Mutating a minibinder against antitoxin igA-2

The target was the bacterial antitoxin igA-2: MTAKTKFKSPAFEAIHSAASGLFSVDAIRQETMRNFDKACLNSVEDLQPVEIKALREKLNVSQPVFASYLNTSVSTVQKWESGIKRPSGLSLKLLSVVQKHGLKILV

The starting binder was: SEFKDEFEKLLESFLEEFEPKDPKKRKKMLNVFKKKMSKALKEKFTKDELKEVYEVFKKIKKKAKDKGLDDLVKALEELIEEAEELLKN

Predicted structure:
């Protein structure tokens, strides 16, 4: 099951739809279309299970240590990385912060 | 505003690709451009967002006019009129 894509607002949905239409007739370049994907989609919904696992491995911490930093359970981290459960609310925001700044910002 | 900045980037990117194209390709690009922009204007924009869109259309129209792109200028004039009508109501 793929994660639900959510636009930042109805106005950004309209921009994205217009960009997609223009891209389909070569009226904007692929690089430009990719930039609109980033700009118009809610970034909080971009973290997939494989990306969460890759983030933890990049930070060189075990699942239990990662869970400790995020103030959550090992079971929760395991479920995120397998795709059984999506990070929600504060957990997703925290993952986003860690992705941008590393674990040091949490200490 | 972030919305205005992204909308302006979209139209600037379109202008850059549009300018060097032959008339047949331009006609195809304009048909899609007009259809998508008109549909976007009918989305649930806030009044402030509609004002921002209106300002961007006028800015891009001036650039298109300076470059002699009369086909695009005419399309933007139609869109500007649509935006003005929506801002009235």
């Amino acid at each position: 099951m793929t994660a639900k894509t959510k636009f930042k607002s109805p106005a950004f949905e309209a921009i994205h739809s217009a960009a997609s239409g223009l891209f389909s007739v070569d009226a904007i370049r692929q690089e430009t279309m990719r930039n609109f994907d980033k700009a118009c989609l809610n970034s909080v919904e971009d973290l997939q299970p494989v990306e969460i696992k890759a983030l933890r491995e990049k930070l060189n911490v075990s699942q239990p240590v990662f869970a400790s930093y995020l103030n959550t359970s090992v079971s929760t981290v395991q479920k995120w990385e397998s795709g059984i459960k999506r990070p929600s609310g504060l957990s997703l925001k925290l993952l986003s912060v860690v992705q941008k700044h590393g674990l040091k910002i949490l200490v | 505003s972030e919305f205005k900045d992204e909308f302006e980037k979209l139209l600037e990117s379109f202008l850059e690709e549009f300018e060097p194209k032959d008339p047949k390709k331009r006609k195809k690009m304009l048909n899609v451009f007009k259809k998508k922009m008109s549909k976007a204007l009918k989305e649930k924009f806030t009044k402030d967002e509609l004002k921002e869109v209106y300002e961007v259309f006028k800015k891009i129209k001036k650039k298109a006019k300076d470059k002699g792109l009369d086909d695009l200028v005419k399309a933007l004039e139609e869109l500007i009129e649509e935006a003005e009508e929506l801002l009235k109501n």

All structures and binding outcomes here were predicted by computer rather than measured.

Swapped into the starting design, our first template, Lys9→Met and Leu10→Phe left predicted binding about the same. On the binder's first helix, position 9 still only grazed target Phe36, while Phe10 added target Ile15 and Ala18 to leucine's contacts. Losses elsewhere, including a salt bridge to target Asp26, may have offset that gain.

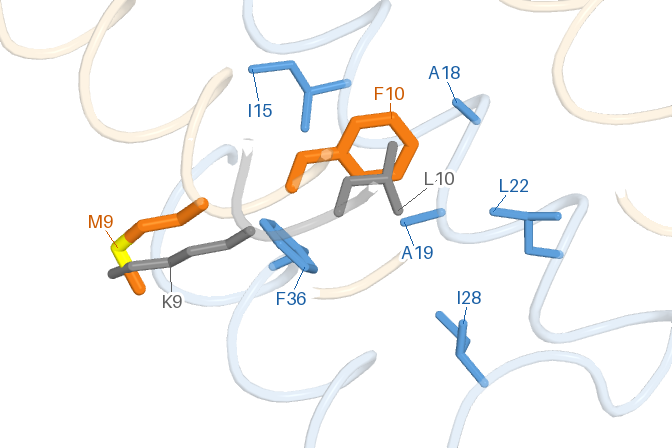
Leu10→Phe and Lys9→Met near target Ile15, Ala18 and Phe36, with old side chains gray, new ones orange and target residues blue. Each close-up shows one of several predicted models, with close polar atoms joined by dashes; a bond that most other predictions lack is treated as absent in the text.

For Glu6→Thr with Lys44→Ala, the predicted verdict was favorable. Glu6 had rested against target Phe12 and Ala39, whereas threonine met Phe12, Ile15 and Phe36, a hydrophobic patch that plausibly suited a small, uncharged residue. Position 44, on the binder's second helix, stayed peripheral. Neither mutation was tested alone, and both entered the template.

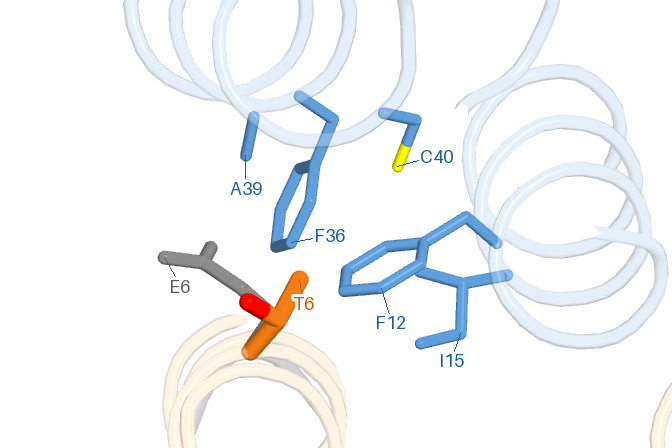
Glu6→Thr beside target Phe12, Ile15, Phe36 and Ala39.

With Phe3→Trp and Phe7→Tyr, modelled binding held steady. On the first helix, Trp3 kept target Ala11 and Phe12 but lost Ile15, which Tyr7 still touched. The larger aromatics found no new partners, and the template stayed.

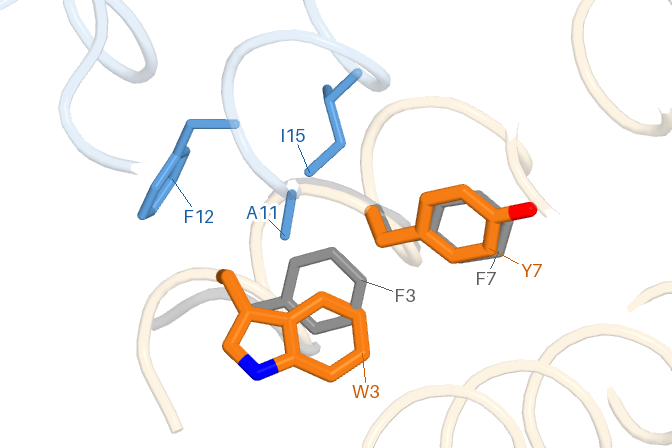
Phe3→Trp and Phe7→Tyr with target Ala11, Phe12 and Ile15.

Introducing Phe3→Leu and Lys25→Leu made little difference to predicted binding. Leu3 covered target Ala11, Phe12 and Ile15 as phenylalanine had, suggesting that a ring was unnecessary. On the second helix, Leu25 gave up lysine's salt bridge to target Asp26, apparently at little cost.

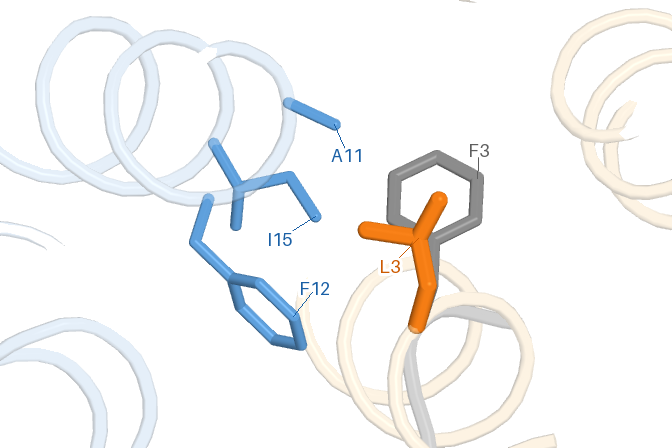
Phe3→Leu against target Ala11, Phe12 and Ile15.

The computed verdict on Phe7→Gly with Met29→Glu was unfavorable. Glycine nearly abandoned the contact with target Ile15, and it also tends to destabilize helices. Glu29, on the second helix, still lay against target Ala27, but brought a charge to a nonpolar contact. Either could have explained the decline.

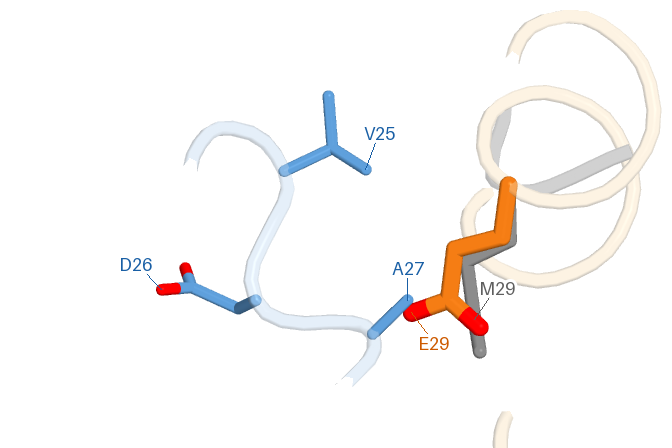
Met29→Glu near target Val25, Asp26 and Ala27.

With Phe3→Leu and Thr6→Lys, predicted binding weakened. Leu3 again preserved its contacts, but Lys6 touched target Phe12 and Ala39 and lost Ile15 and Phe36, reproducing the original glutamate's pattern. A long, charged side chain probably suited this patch poorly, although lysine was not tested alone.

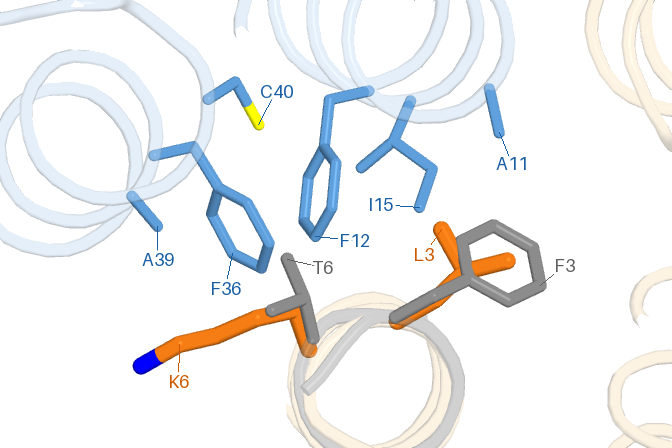
Thr6→Lys and Phe3→Leu with target Phe12, Ile15, Phe36 and Ala39.

Placed in the template, Thr6→Ile and Leu10→Val impaired modelled binding. Ile6 traded target Phe36 for Ala39, and the shorter Val10 traded target Ala19 for Ile15. Both new residues were hydrophobic, so shape and reach seemed to matter too.

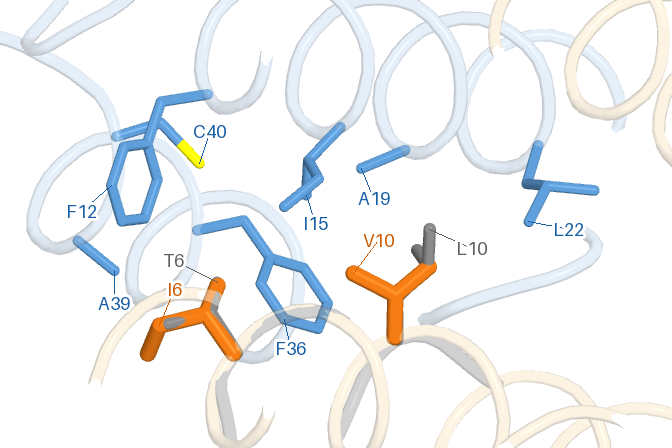
Thr6→Ile and Leu10→Val among target Ile15, Ala19, Phe36 and Ala39.

For Phe3→Leu with Ser13→Pro, the prediction was neutral. Leu3 kept the usual partners, and Pro13 settled against target Ile28, which serine had only brushed. Proline usually strains a helix, but new hydrogen bonds elsewhere, to the target backbone at Ala11 and Asp26, may have compensated.

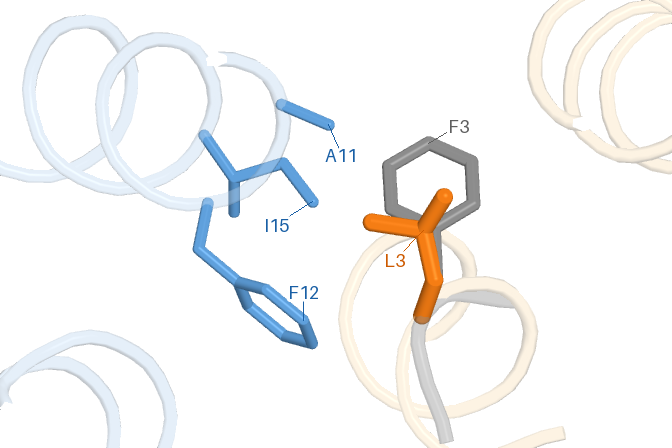
Phe3→Leu beside target Ala11, Phe12 and Ile15.

With Phe7→Leu and Val32→Phe, predicted binding weakened sharply. Leu7 retained target Ile15. On the second helix, Val32 had fitted against target Gly21, Leu22 and Val25, but phenylalanine kept only Gly21. Binder Lys28 and Lys36 also lost contacts with target Val25 and Ser17, respectively. The rigid ring may have wedged the surfaces apart, though Leu7 could have contributed.

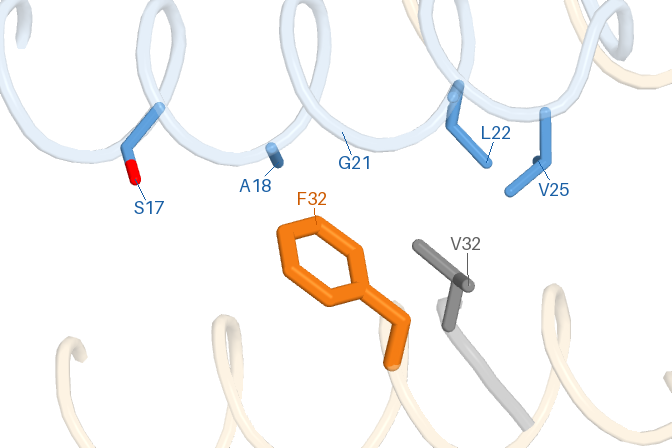
Val32→Phe facing target Ser17, Gly21, Leu22 and Val25.

Swapping in Glu17→Asp and Ala44→Ile reduced computed binding. Glu17, on the first helix, had lain along target Ala27, Ile28 and Arg29; aspartate instead formed a salt bridge with Arg29 and a hydrogen bond with Thr32. Ile44 pressed on target Pro10 and Ala14, which alanine had only skimmed. Lost contacts elsewhere, with target Ser17, Asp26 and Ala27, suggested that these gains came with a less favorable pose.

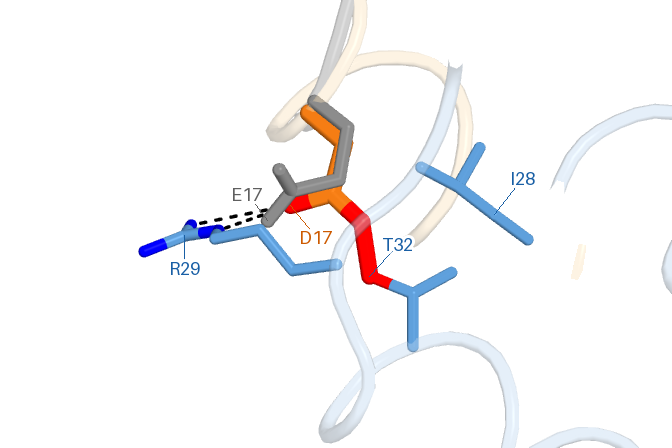
Glu17→Asp near target Ile28, Arg29 and Thr32, with the old binder laid onto the new pose.

For Glu17→Asp with Met29→Leu, the modelled verdict was unfavorable. Asp17 again paired with target Arg29 in place of glutamate's broader packing. Leu29 kept target Ala27 and added Val25, while binder Lys28 and Val32 lost target Val25 and Gly21, respectively. Both aspartate variants had now fallen short, hinting that the shorter side chain fitted less well, though neither isolated it.

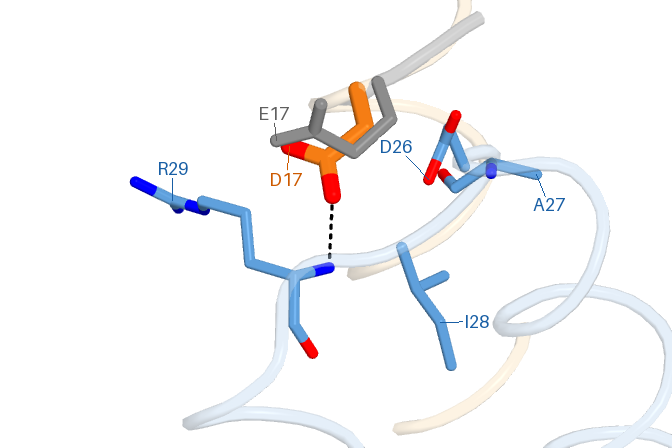
Glu17→Asp beside target Ala27, Ile28 and Arg29.

With Leu10→Glu and Glu49→Ile, expected binding weakened. Glu10 kept target Phe36 but lost Ala19, and holding a carboxylate against that nonpolar surface was probably costly. Ile49, on the third helix, firmed up a marginal contact with target Ala11 without rescuing the variant.

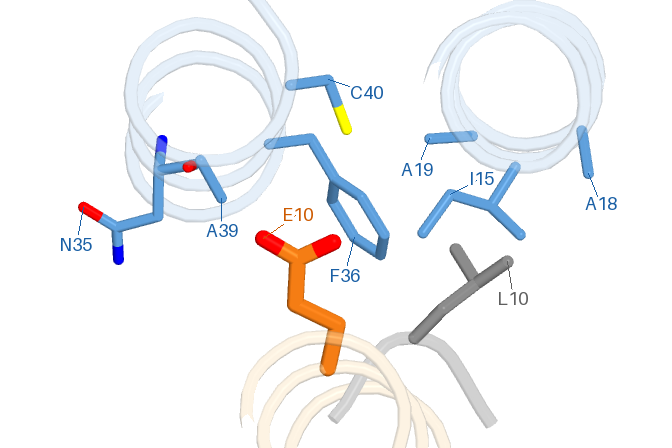
Leu10→Glu among target Ile15, Ala19 and Phe36.

Put into the template, Val32→Lys and Phe45→Met did not appreciably alter predicted binding. Lys32 lost target Leu22 but kept Gly21 and Val25, perhaps because its flexible chain could adapt where a ring could not. Met45, in a binder loop, lost phenylalanine's contact with target Ala11, which therefore looked dispensable.

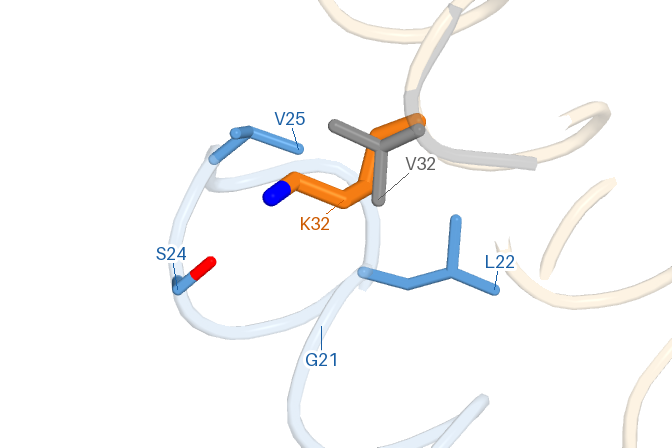
Val32→Lys facing target Gly21, Leu22 and Val25.

The computed verdict on Leu10→Phe with Ala40→Gly was neutral. Phe10 added target Ile15, Ala18 and Leu22, while position 40, on the second helix, remained at the edge of target Ala14. As before, the ring's wider coverage came with losses around target Asp26 and Ala27, possibly cancelling any benefit.

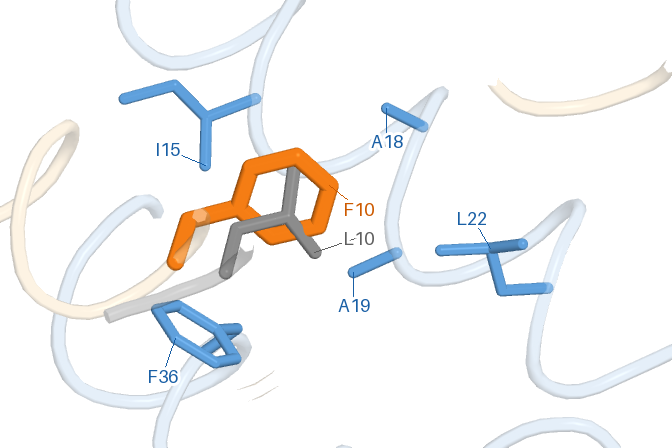
Leu10→Phe with target Ile15, Ala18, Ala19, Leu22 and Phe36.

With Lys9→Met and Ser13→Thr, predicted binding improved. Met9 lay against target Phe36, as lysine had in this template, but without the charge. Thr13, one helical turn along, engaged the same ring, which serine had only grazed. Binder Thr6 let go of that ring, and Leu10 gained target Ala18. A more nonpolar cover over target Phe36 was a plausible explanation. The credit belonged to the pair, and both joined the template.

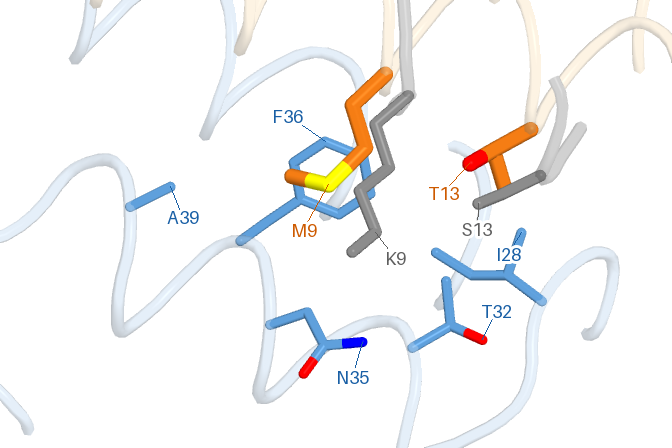
Ser13→Thr and Lys9→Met near target Ile28, Thr32 and Phe36.

Swapped into this new template, Lys25→Arg and Met37→Tyr greatly impaired modelled binding. On the second helix, Arg25 kept lysine's hydrogen bond to the backbone of target Val25 and added one to that of Asp26. Tyr37 leaned on target Ala18, which methionine had scarcely reached. These added contacts did not explain the large decline.

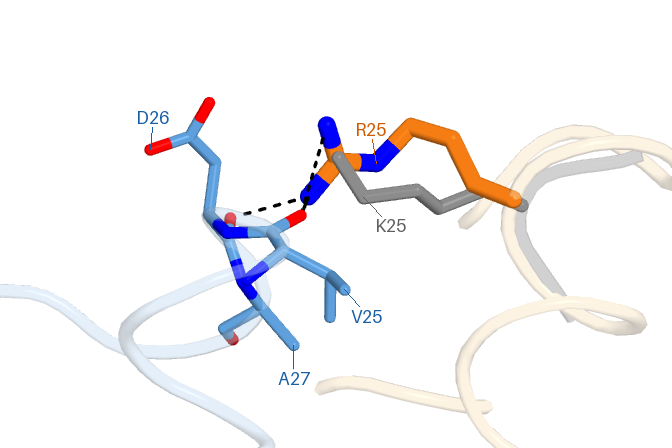
Lys25→Arg beside target Val25, Asp26 and Ala27.

The best design overall carried Glu6→Thr, Lys9→Met, Ser13→Thr and Lys44→Ala. It was predicted to bind far better than the start, with a confidently modelled interface.

Its sequence was: SEFKDTFEMLLETFLEEFEPKDPKKRKKMLNVFKKKMSKALKEAFTKDELKEVYEVFKKIKKKAKDKGLDDLVKALEELIEEAEELLKN

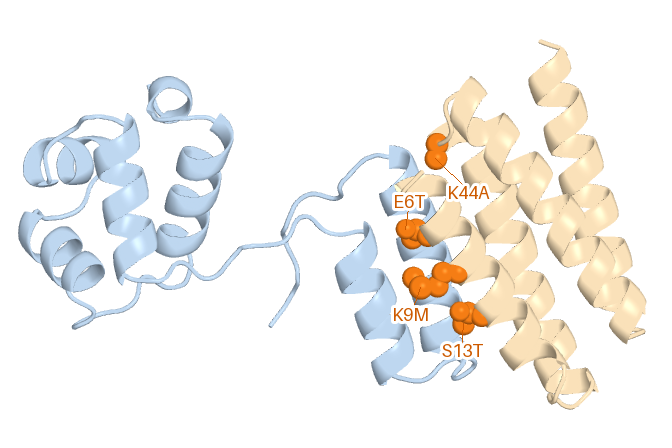
The final complex, with the target pale blue, the binder pale orange and the mutated side chains as orange spheres.

So what did this target want? The predictions favored a largely nonpolar face on the binder's first helix, covering target Phe12, Ile15, Ala19, Leu22 and Phe36. That meant a sizeable hydrophobic residue at binder position 3, an aromatic at 7, and leucine or phenylalanine at 10, alongside the unvaried Phe14. The improving pairs placed small, uncharged threonines at 6 and 13 and methionine at 9. On the second helix, the best design kept Lys25 and Lys28 against target Val25, Met29 against target Ala27, Val32 against target Gly21, and Lys36 hydrogen bonded to target Ser17.

Because mutations came in pairs, the warnings remained inferences. The predictions disfavored binders with a charge at 6 or 10, aspartate at 17, or bulky rings at 32 or 37, as well as Gly7 with Glu29 and Ile6 with Val10. They favored side chains that fitted the target's hydrophobic surface, and extra bulk or an extra polar bond was no guarantee of a gain.